# Side-chain swaps in a minibinder against the mannitol-specific phosphotransferase enzyme IIA component

Target, mannitol-specific phosphotransferase enzyme IIA component: MSNVLEPAQIRVGGIASSVEEAIAEAAGILVAAGAVTPEYQGYMLEREKSVSTYMGNLLAIPHGTNEGKDTILDSALSFVRYDAPIDWAGNEVRFVVGIAGKDGGHLEILSKIAIIFSDDDEVQKLLDAPDAEALYALLAEVNEA

Starting minibinder: LTEKQRKELVAEFDREVARFNKIIAAMQPKPFSEMSDKELENYLRELGKQYERFARHLRRKYEEAVKKANQ

Predicted structure:
């Protein structure tokens, strides 16, 4: 059973300061995890242009268009927390969760993230987490079947 | 649950449902009218699974609230 998230895919103190940079940062993590080819980044950017992936509660969920499905090698997500919020289509974002779903697995991965981010107390715990290991523990259910 | 506890929990559920629905809607790849029969069948199956997971989450929160109230 392959995990969609490992500690190496979590970054505390992300370095991006714009939507485009944050998508590049997320895509880079997914590439490093072996989950996507470098071309996936372009599909993520195109998806953001059509309808923003800002979801409320400091969260954006960049993911690629369906046309980019062949650049997905495995299901995975990246998780980046930003100390300074990113202006994401006029909204503050502190969490950028890049998503790659092999064979249409996006919805399952996203629903697990959505459950966490729908709960204000859980989001506060994610903000207060001291390091990637603490974030990983809070996100553990994304790896559950 | 006291009346106050129930009111707070219901308000929390309303917020969680609204947020979940927004996030799920964002992942619909195209309007249903544009899906092939195969695409629609697969999407509805997966959507059903995810709403079942969400329902279990809300039920767990309710059960924990009741347990805490009975301490």
């Amino acid at each position: 059973m392959s995990n969609v998230l490992e500690p190496a895919q979590i970054r505390v103190g992300g370095i991006a300061s714009s939507v485009e940079e944050a998508i590049a940062e997320a895509a880079g993590i997914l590439v490093a995890a072996g989950a996507v080819t470098p071309e996936y980044q372009g599909y993520m950017l195109e998806r953001e242009k059509s309808v923003s992936t800002y979801m409320g509660n400091l969260l954006a969920i960049p993911h690629g268009t369906n046309e980019g499905k062949d650049t997905i090698l495995d299901s995975a997500l990246s998780f980046v927390r930003y100390d300074a919020p990113i202006d994401w289509a006029g909204n503050e974002v502190r969490f950028v969760v890049g998503i790659a779903g092999k064979d249409g697995g996006h919805l399952e991965i996203l629903s697990k993230i959505a459950i966490i981010f729908s709960d204000d107390d859980e989001v506060q715990k994610l903000l207060d987490a001291p390091d990637a290991e603490a974030l990983y523990a809070l996100l553990a259910e994304v790896n559950e079947a | 649950l006291t009346e106050k506890q129930r009111k707070e929990l219901v308000a929390e559920f309303d917020r969680e449902v609204a947020r979940f629905n927004k996030i799920i809607a964002a992942m619909q790849p195209k309007p249903f009218s544009e899906m092939s029969d195969k695409e629609l069948e697969n999407y509805l199956r997966e959507l059903g699974k995810q709403y079942e997971r969400f329902a279990r989450h809300l039920r767990r929160k309710y059960e924990e609230a009741v347990k805490k109230a009975n301490q």

All structures and binding effects described here came from computation, not measurement.

1. Swapping Q to A at position 50, in the binder's second helix, was predicted to favor binding. The glutamine had lain against the target's L107, E108 and S111 and hydrogen-bonded to S111, which alanine only grazed. Elsewhere, binder A26 gained a backbone hydrogen bond to target H63, and binder M27 reached target I61. The smaller side chain may have let the binder settle more closely. This mutant replaced the starting design as the reference.

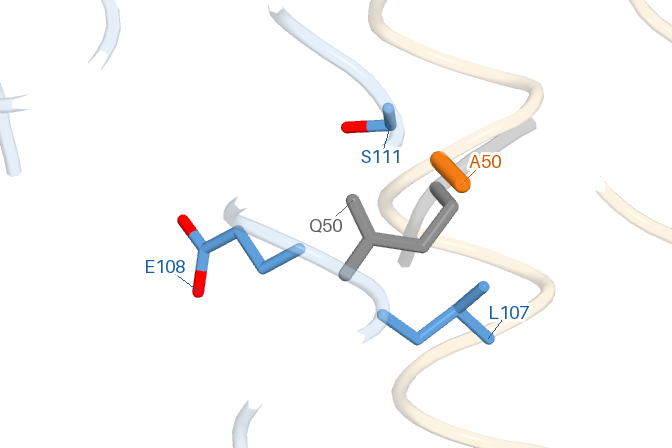
Q to A at position 50 near target L107, E108 and S111, with the old side chain gray, the new one orange and target residues blue. Throughout, dashed lines are the polar contacts of just the one model drawn; the discussion ignores those that don't recur across predictions.

2. With E to N at position 16 and F to S at position 20, both in the first helix, the interface was predicted to bind far worse. E16 had contacted the target's S118 and D119, and F20 had covered its S111, A114 and I115. The mutant could not be placed reliably on the target. Removing a large nonpolar ring was a plausible cause, but the swaps were not separated. Neither was kept.

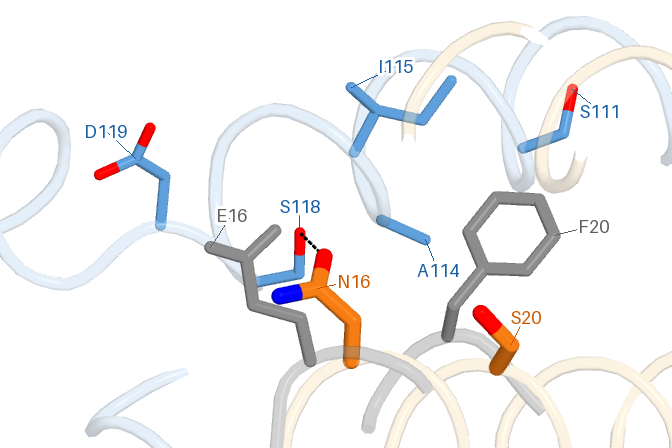
E to N at position 16 and F to S at position 20, with target S111, A114, I115, S118 and D119.

3. Swapping E to Q at position 46, in the second helix, left predicted binding about where it was. The glutamate had touched target L107 and lain near the like-charged E108. The neutral amide hydrogen-bonded to the backbone of target G104, L107 and E108 and also touched G105. These attractive-looking contacts did not explain the flat result, and the reference stood.

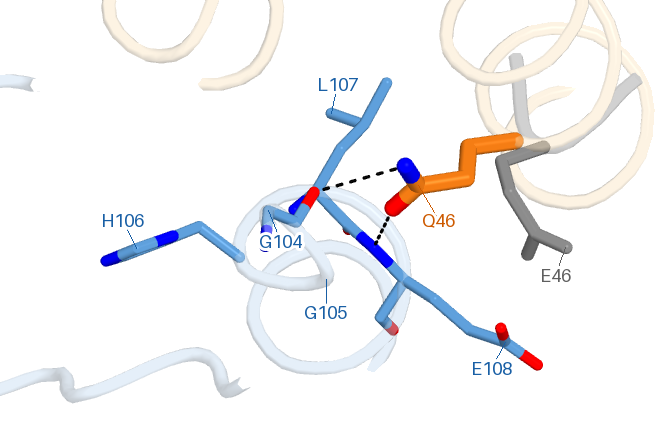
E to Q at position 46, with target residues G104 through E108.

4. As a result of I to K at position 23 and E to A at position 46, predicted affinity decreased. I23, in the first helix, had fitted against the target's nonpolar M55, L110 and A114. Lysine traded L110 for F117 and hydrogen-bonded to the M55 backbone, while binder K22 lost its contact with M55. Alanine at 46 still touched target L107. A charge in nonpolar surroundings may have been costly, though either swap could have contributed. Both were discarded.

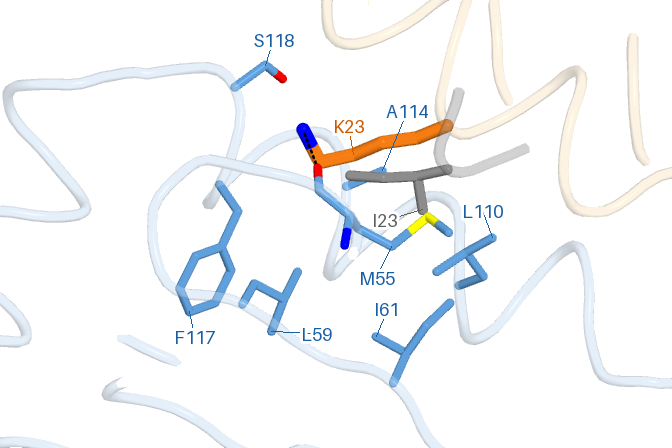
I to K at position 23, with target M55, L110, A114 and F117.

5. Combining E to K at position 12 with E to Q at position 46 favored binding in the prediction. E12, in the first helix, had faced the target's acidic D119 and D121; lysine replaced that repulsion with a salt bridge to D121. Q46 repeated its backbone hydrogen bonds, and binder K49 gained a salt bridge to target E108. Since Q46 alone had been neutral, the gain probably came from the charge reversal, alone or together with Q46. Both swaps entered the reference.

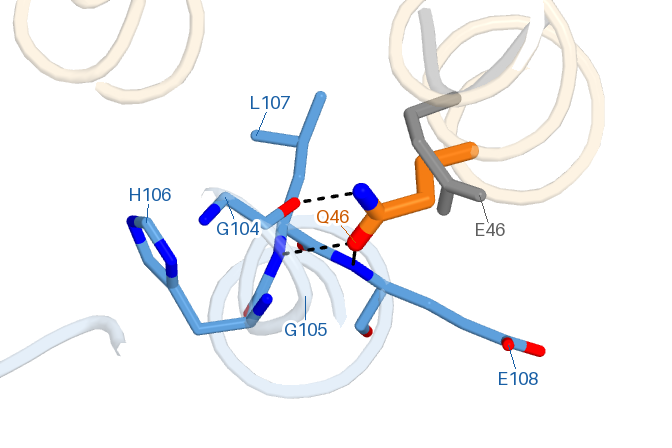
E to Q at position 46, beside target G104, G105, L107 and E108.

6. For the mutant returning A to Q at position 50, the modelled interface bound worse. Glutamine recovered its contacts with target L107, E108 and S111, hydrogen bond included. However, binder Q46 lost its hold on target G104 and G105, and binder M27 lost target I99. Like the first mutant, this suggested that bulk at 50 compromised the fit of other residues. Alanine stayed.

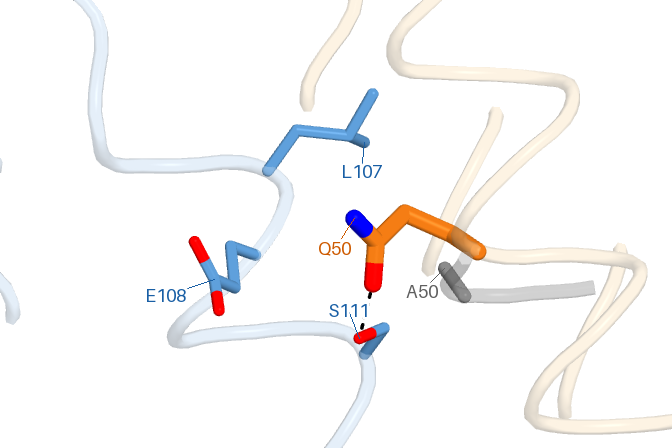
A to Q at position 50, with target L107, E108 and S111.

7. Swapping Y to W at position 43 and K to R at position 61, both in the second helix, pushed predicted binding downward. Tryptophan rested on target L107 as tyrosine had, and arginine kept lysine's salt bridge to target D119. The larger side chains found no new partners, and the contacts offered no explanation for the decline. The reference was retained.

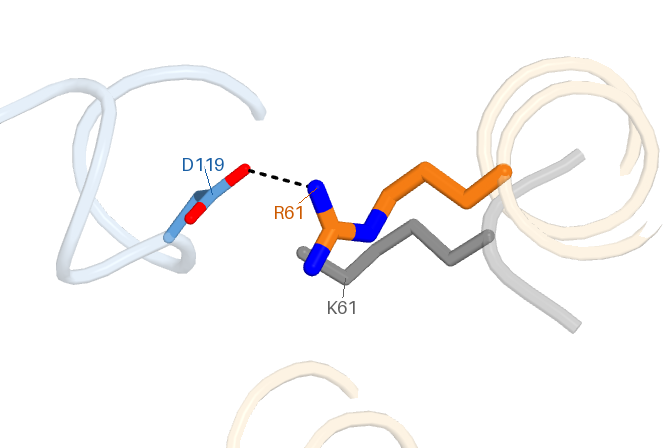
K to R at position 61, with target D119.

8. With R to Q at position 19 and Y to S at position 43, expected affinity decreased. R19, in the first helix, had formed a salt bridge to target D120 and a hydrogen bond to the S118 backbone. Glutamine lost both, though it still touched S118 and hydrogen-bonded to the backbone of target M55. Serine at 43 no longer reached target L107. Either the lost charge pair or the lost ring could have mattered, and neither swap was kept.

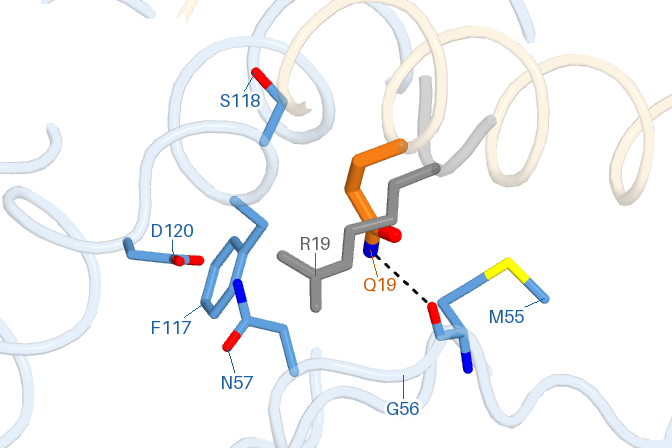
R to Q at position 19, with target M55, S118 and D120.

9. Swapping E to M at position 16 was computed to favor binding. Methionine lay against target S118 and D119 as glutamate had, but without setting a negative charge beside the aspartate. Target D119 also gained a salt bridge from binder K12 and a hydrogen bond from binder H57. Removing the repulsion while keeping a long side chain apparently suited this acidic patch. The mutant became the reference.

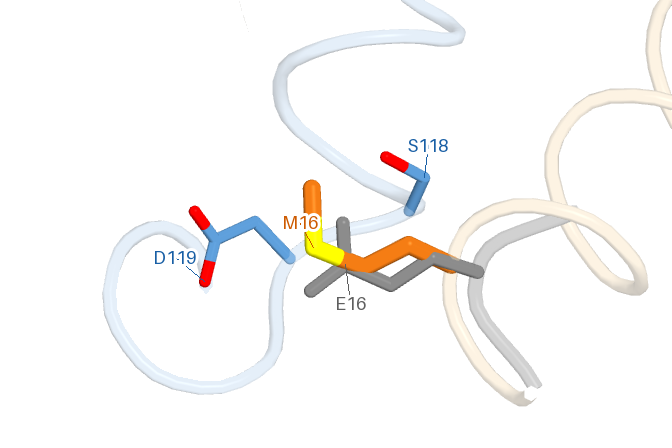
E to M at position 16, with target S118 and D119.

10. With P to V at position 29 and Y to R at position 43, the interface was predicted to bind much as before. In the binder's loop, valine touched target N66, where proline had made no lasting contact. Arginine preserved the contact with target L107, suggesting that an aromatic ring was not essential there. Binder K61 gained a salt bridge to target D121, while binder Q46 lost its hydrogen bond to the target's E108 backbone. The reference did not change.

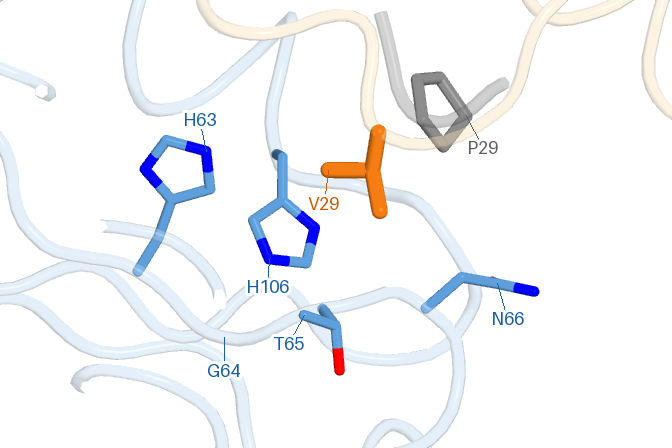
P to V at position 29, with target residues H63 through N66 and H106.

11. Swapping K to L at position 22 and I to L at position 23, neighbors in the first helix, moved predicted binding little either way. L22 gave up the lysine's contact with target M55. L23 kept target M55 and A114 but lost L110. Those lost contacts appeared dispensable in this combination, but the swaps were not adopted.

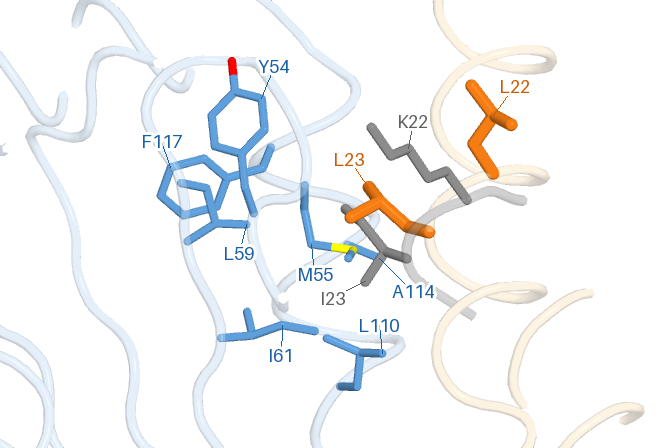
K to L at position 22 and I to L at position 23, with target M55, L110 and A114.

12. After M to Y at position 27, in the first helix, predicted affinity held. Methionine had reached the target's I61, H63, I99, H106 and L110. Tyrosine lost I61 and I99 but added L107 and a hydrogen bond to H106, while binder H57 lost its hydrogen bond to target D119. The gains and losses may have cancelled. Methionine was retained.

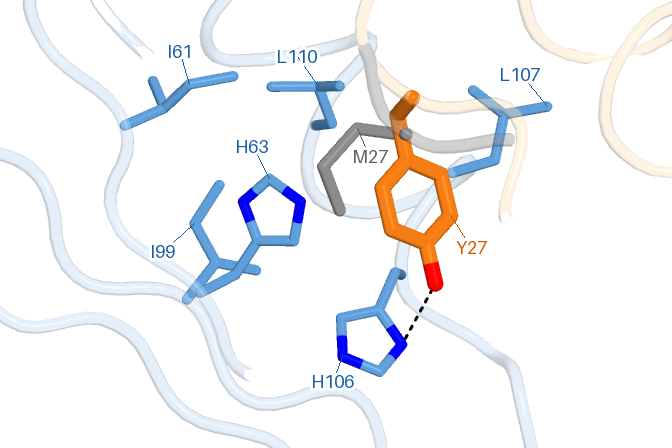
M to Y at position 27, with target I61, H63, I99, H106, L107 and L110.

13. Combining F to N at position 20 with F to W at position 54 strongly disfavored binding in the model. F20 had covered target A114 and I115, whereas asparagine only brushed S118. In the second helix, tryptophan kept phenylalanine's contact with target I115. Binder I24 also lost target L107, and binder K12 its salt bridge to target D119. Both mutants with a small polar residue at 20 had fared very poorly, which implicated the missing ring, although each carried another swap. The pair was discarded.

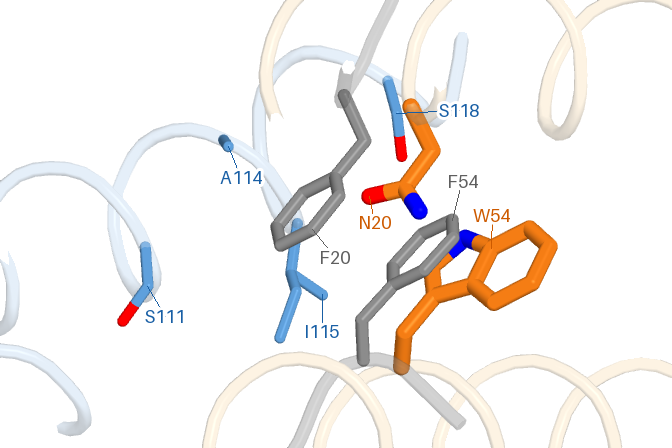
F to N at position 20 and F to W at position 54, with target S111, A114, I115 and S118.

14. For the mutant with I to V at position 23 and I to S at position 24, the computed interface bound worse. Valine kept target M55 and A114 but not L110. Serine gave up the contacts that I24 had made from the first helix to target L107 and S111. Binder A26 and M27 also lost target M55 and H63, respectively. Shrinking adjacent nonpolar side chains probably left this surface less well covered. Both isoleucines stayed.

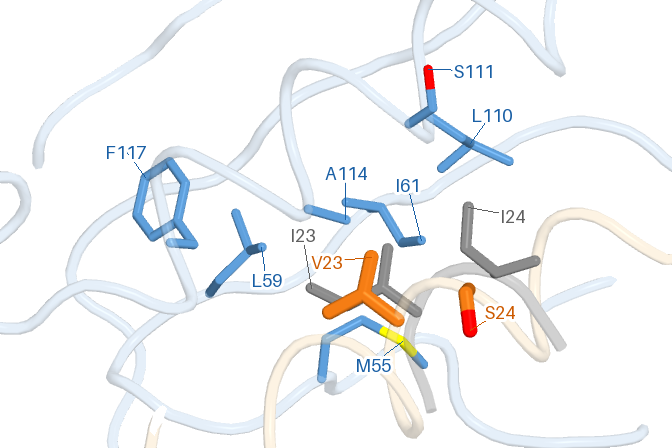
I to V at position 23 and I to S at position 24, with target M55, L110, S111 and A114.

15. Swapping R to Q at position 53 and H to Y at position 57, both in the second helix, pushed predicted binding upward. R53 had touched target I115 and set its positive charge beside target K112. Glutamine lost I115 but touched K112 without repulsion and hydrogen-bonded to target S111. Tyrosine kept histidine's contact with I115 and hydrogen bond to target D119, and also leaned against D119. Charge relief, the larger ring or both may have helped. This mutant became the reference.

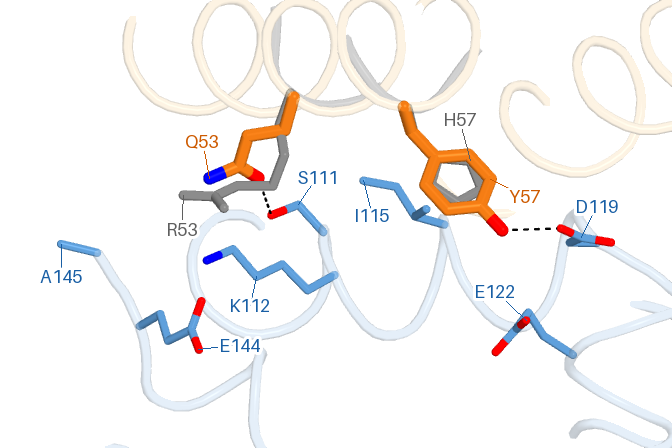
R to Q at position 53 and H to Y at position 57, with target S111, K112, I115 and D119.

16. As a result of I to Y at position 24 and Q to Y at position 46, modelled affinity decreased. Y24 left target L107 for L110, S111 and A114, hydrogen-bonding to the S111 backbone. Y46 kept the glutamine's interactions with target L107 but lost G104, G105 and E108. Binder I23, M27 and Y43 lost target L110, H106 and L107, respectively, suggesting that the added rings displaced their neighbors. Neither swap was carried forward.

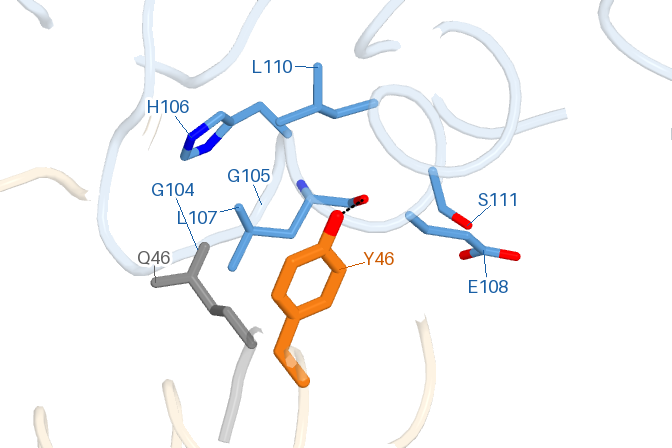
Q to Y at position 46, with target G104, G105, L107 and E108.

17. Swapping K to R at position 12 and I to L at position 23 was predicted to disfavor binding. Arginine retained the salt bridges to target D119 and D121. Leucine again lost target L110, and binder A26 lost its backbone hydrogen bond to target R47. Because L23 had been tolerated alongside L22, it could not simply be blamed, and the contacts left the cause unclear. The reference stood.

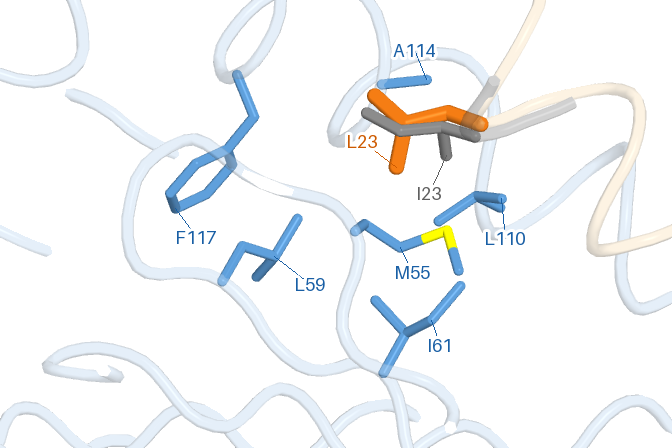
I to L at position 23, with target M55, L110 and A114.

The best design was mutant 15, carrying K12, M16, Q46, A50, Q53 and Y57. It had a confidently modelled interface and was predicted to bind far better than the starting design.

Final minibinder: LTEKQRKELVAKFDRMVARFNKIIAAMQPKPFSEMSDKELENYLRQLGKAYEQFARYLRRKYEEAVKKANQ

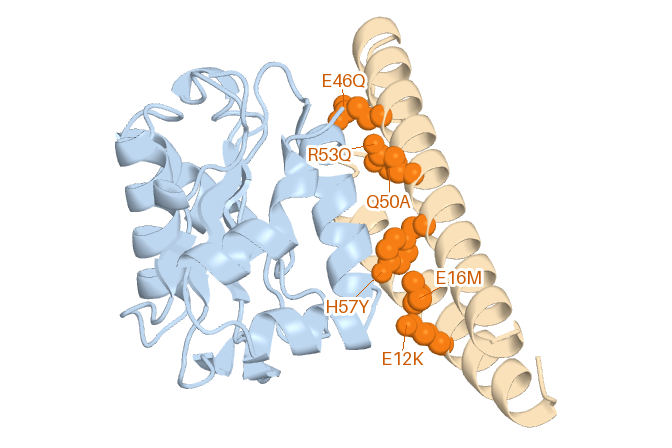
The whole final complex, with the target pale blue, the binder pale orange and side chains that differ from the start as orange spheres.

The predictions favored a nonpolar center on the binder: F20 over target A114 and I115, I23 against M55 and L110, I24 against L107, and methionine, or comparably tyrosine, at 27 near H63 and H106. From the binder's second helix, Y43 and L47 also covered target L107, while F54 and Y57 covered target I115. A small residue was preferred at binder position 50, even at the cost of a hydrogen bond.

Around this center, the predictions favored matching the target's charges. Its acidic D119, D120 and D121 were met by binder K12, R15 and R19, with uncharged M16 alongside. The best design also placed neutral glutamines at 46 and 53, beside the target's E108 and K112, although the swap at 46 did little alone. The features to avoid were acidic side chains facing the target's aspartates, glutamine at 50 and, on the evidence of paired swaps only, small polar residues at 20 or 24, lysine at 23 and tyrosines at both 24 and 46.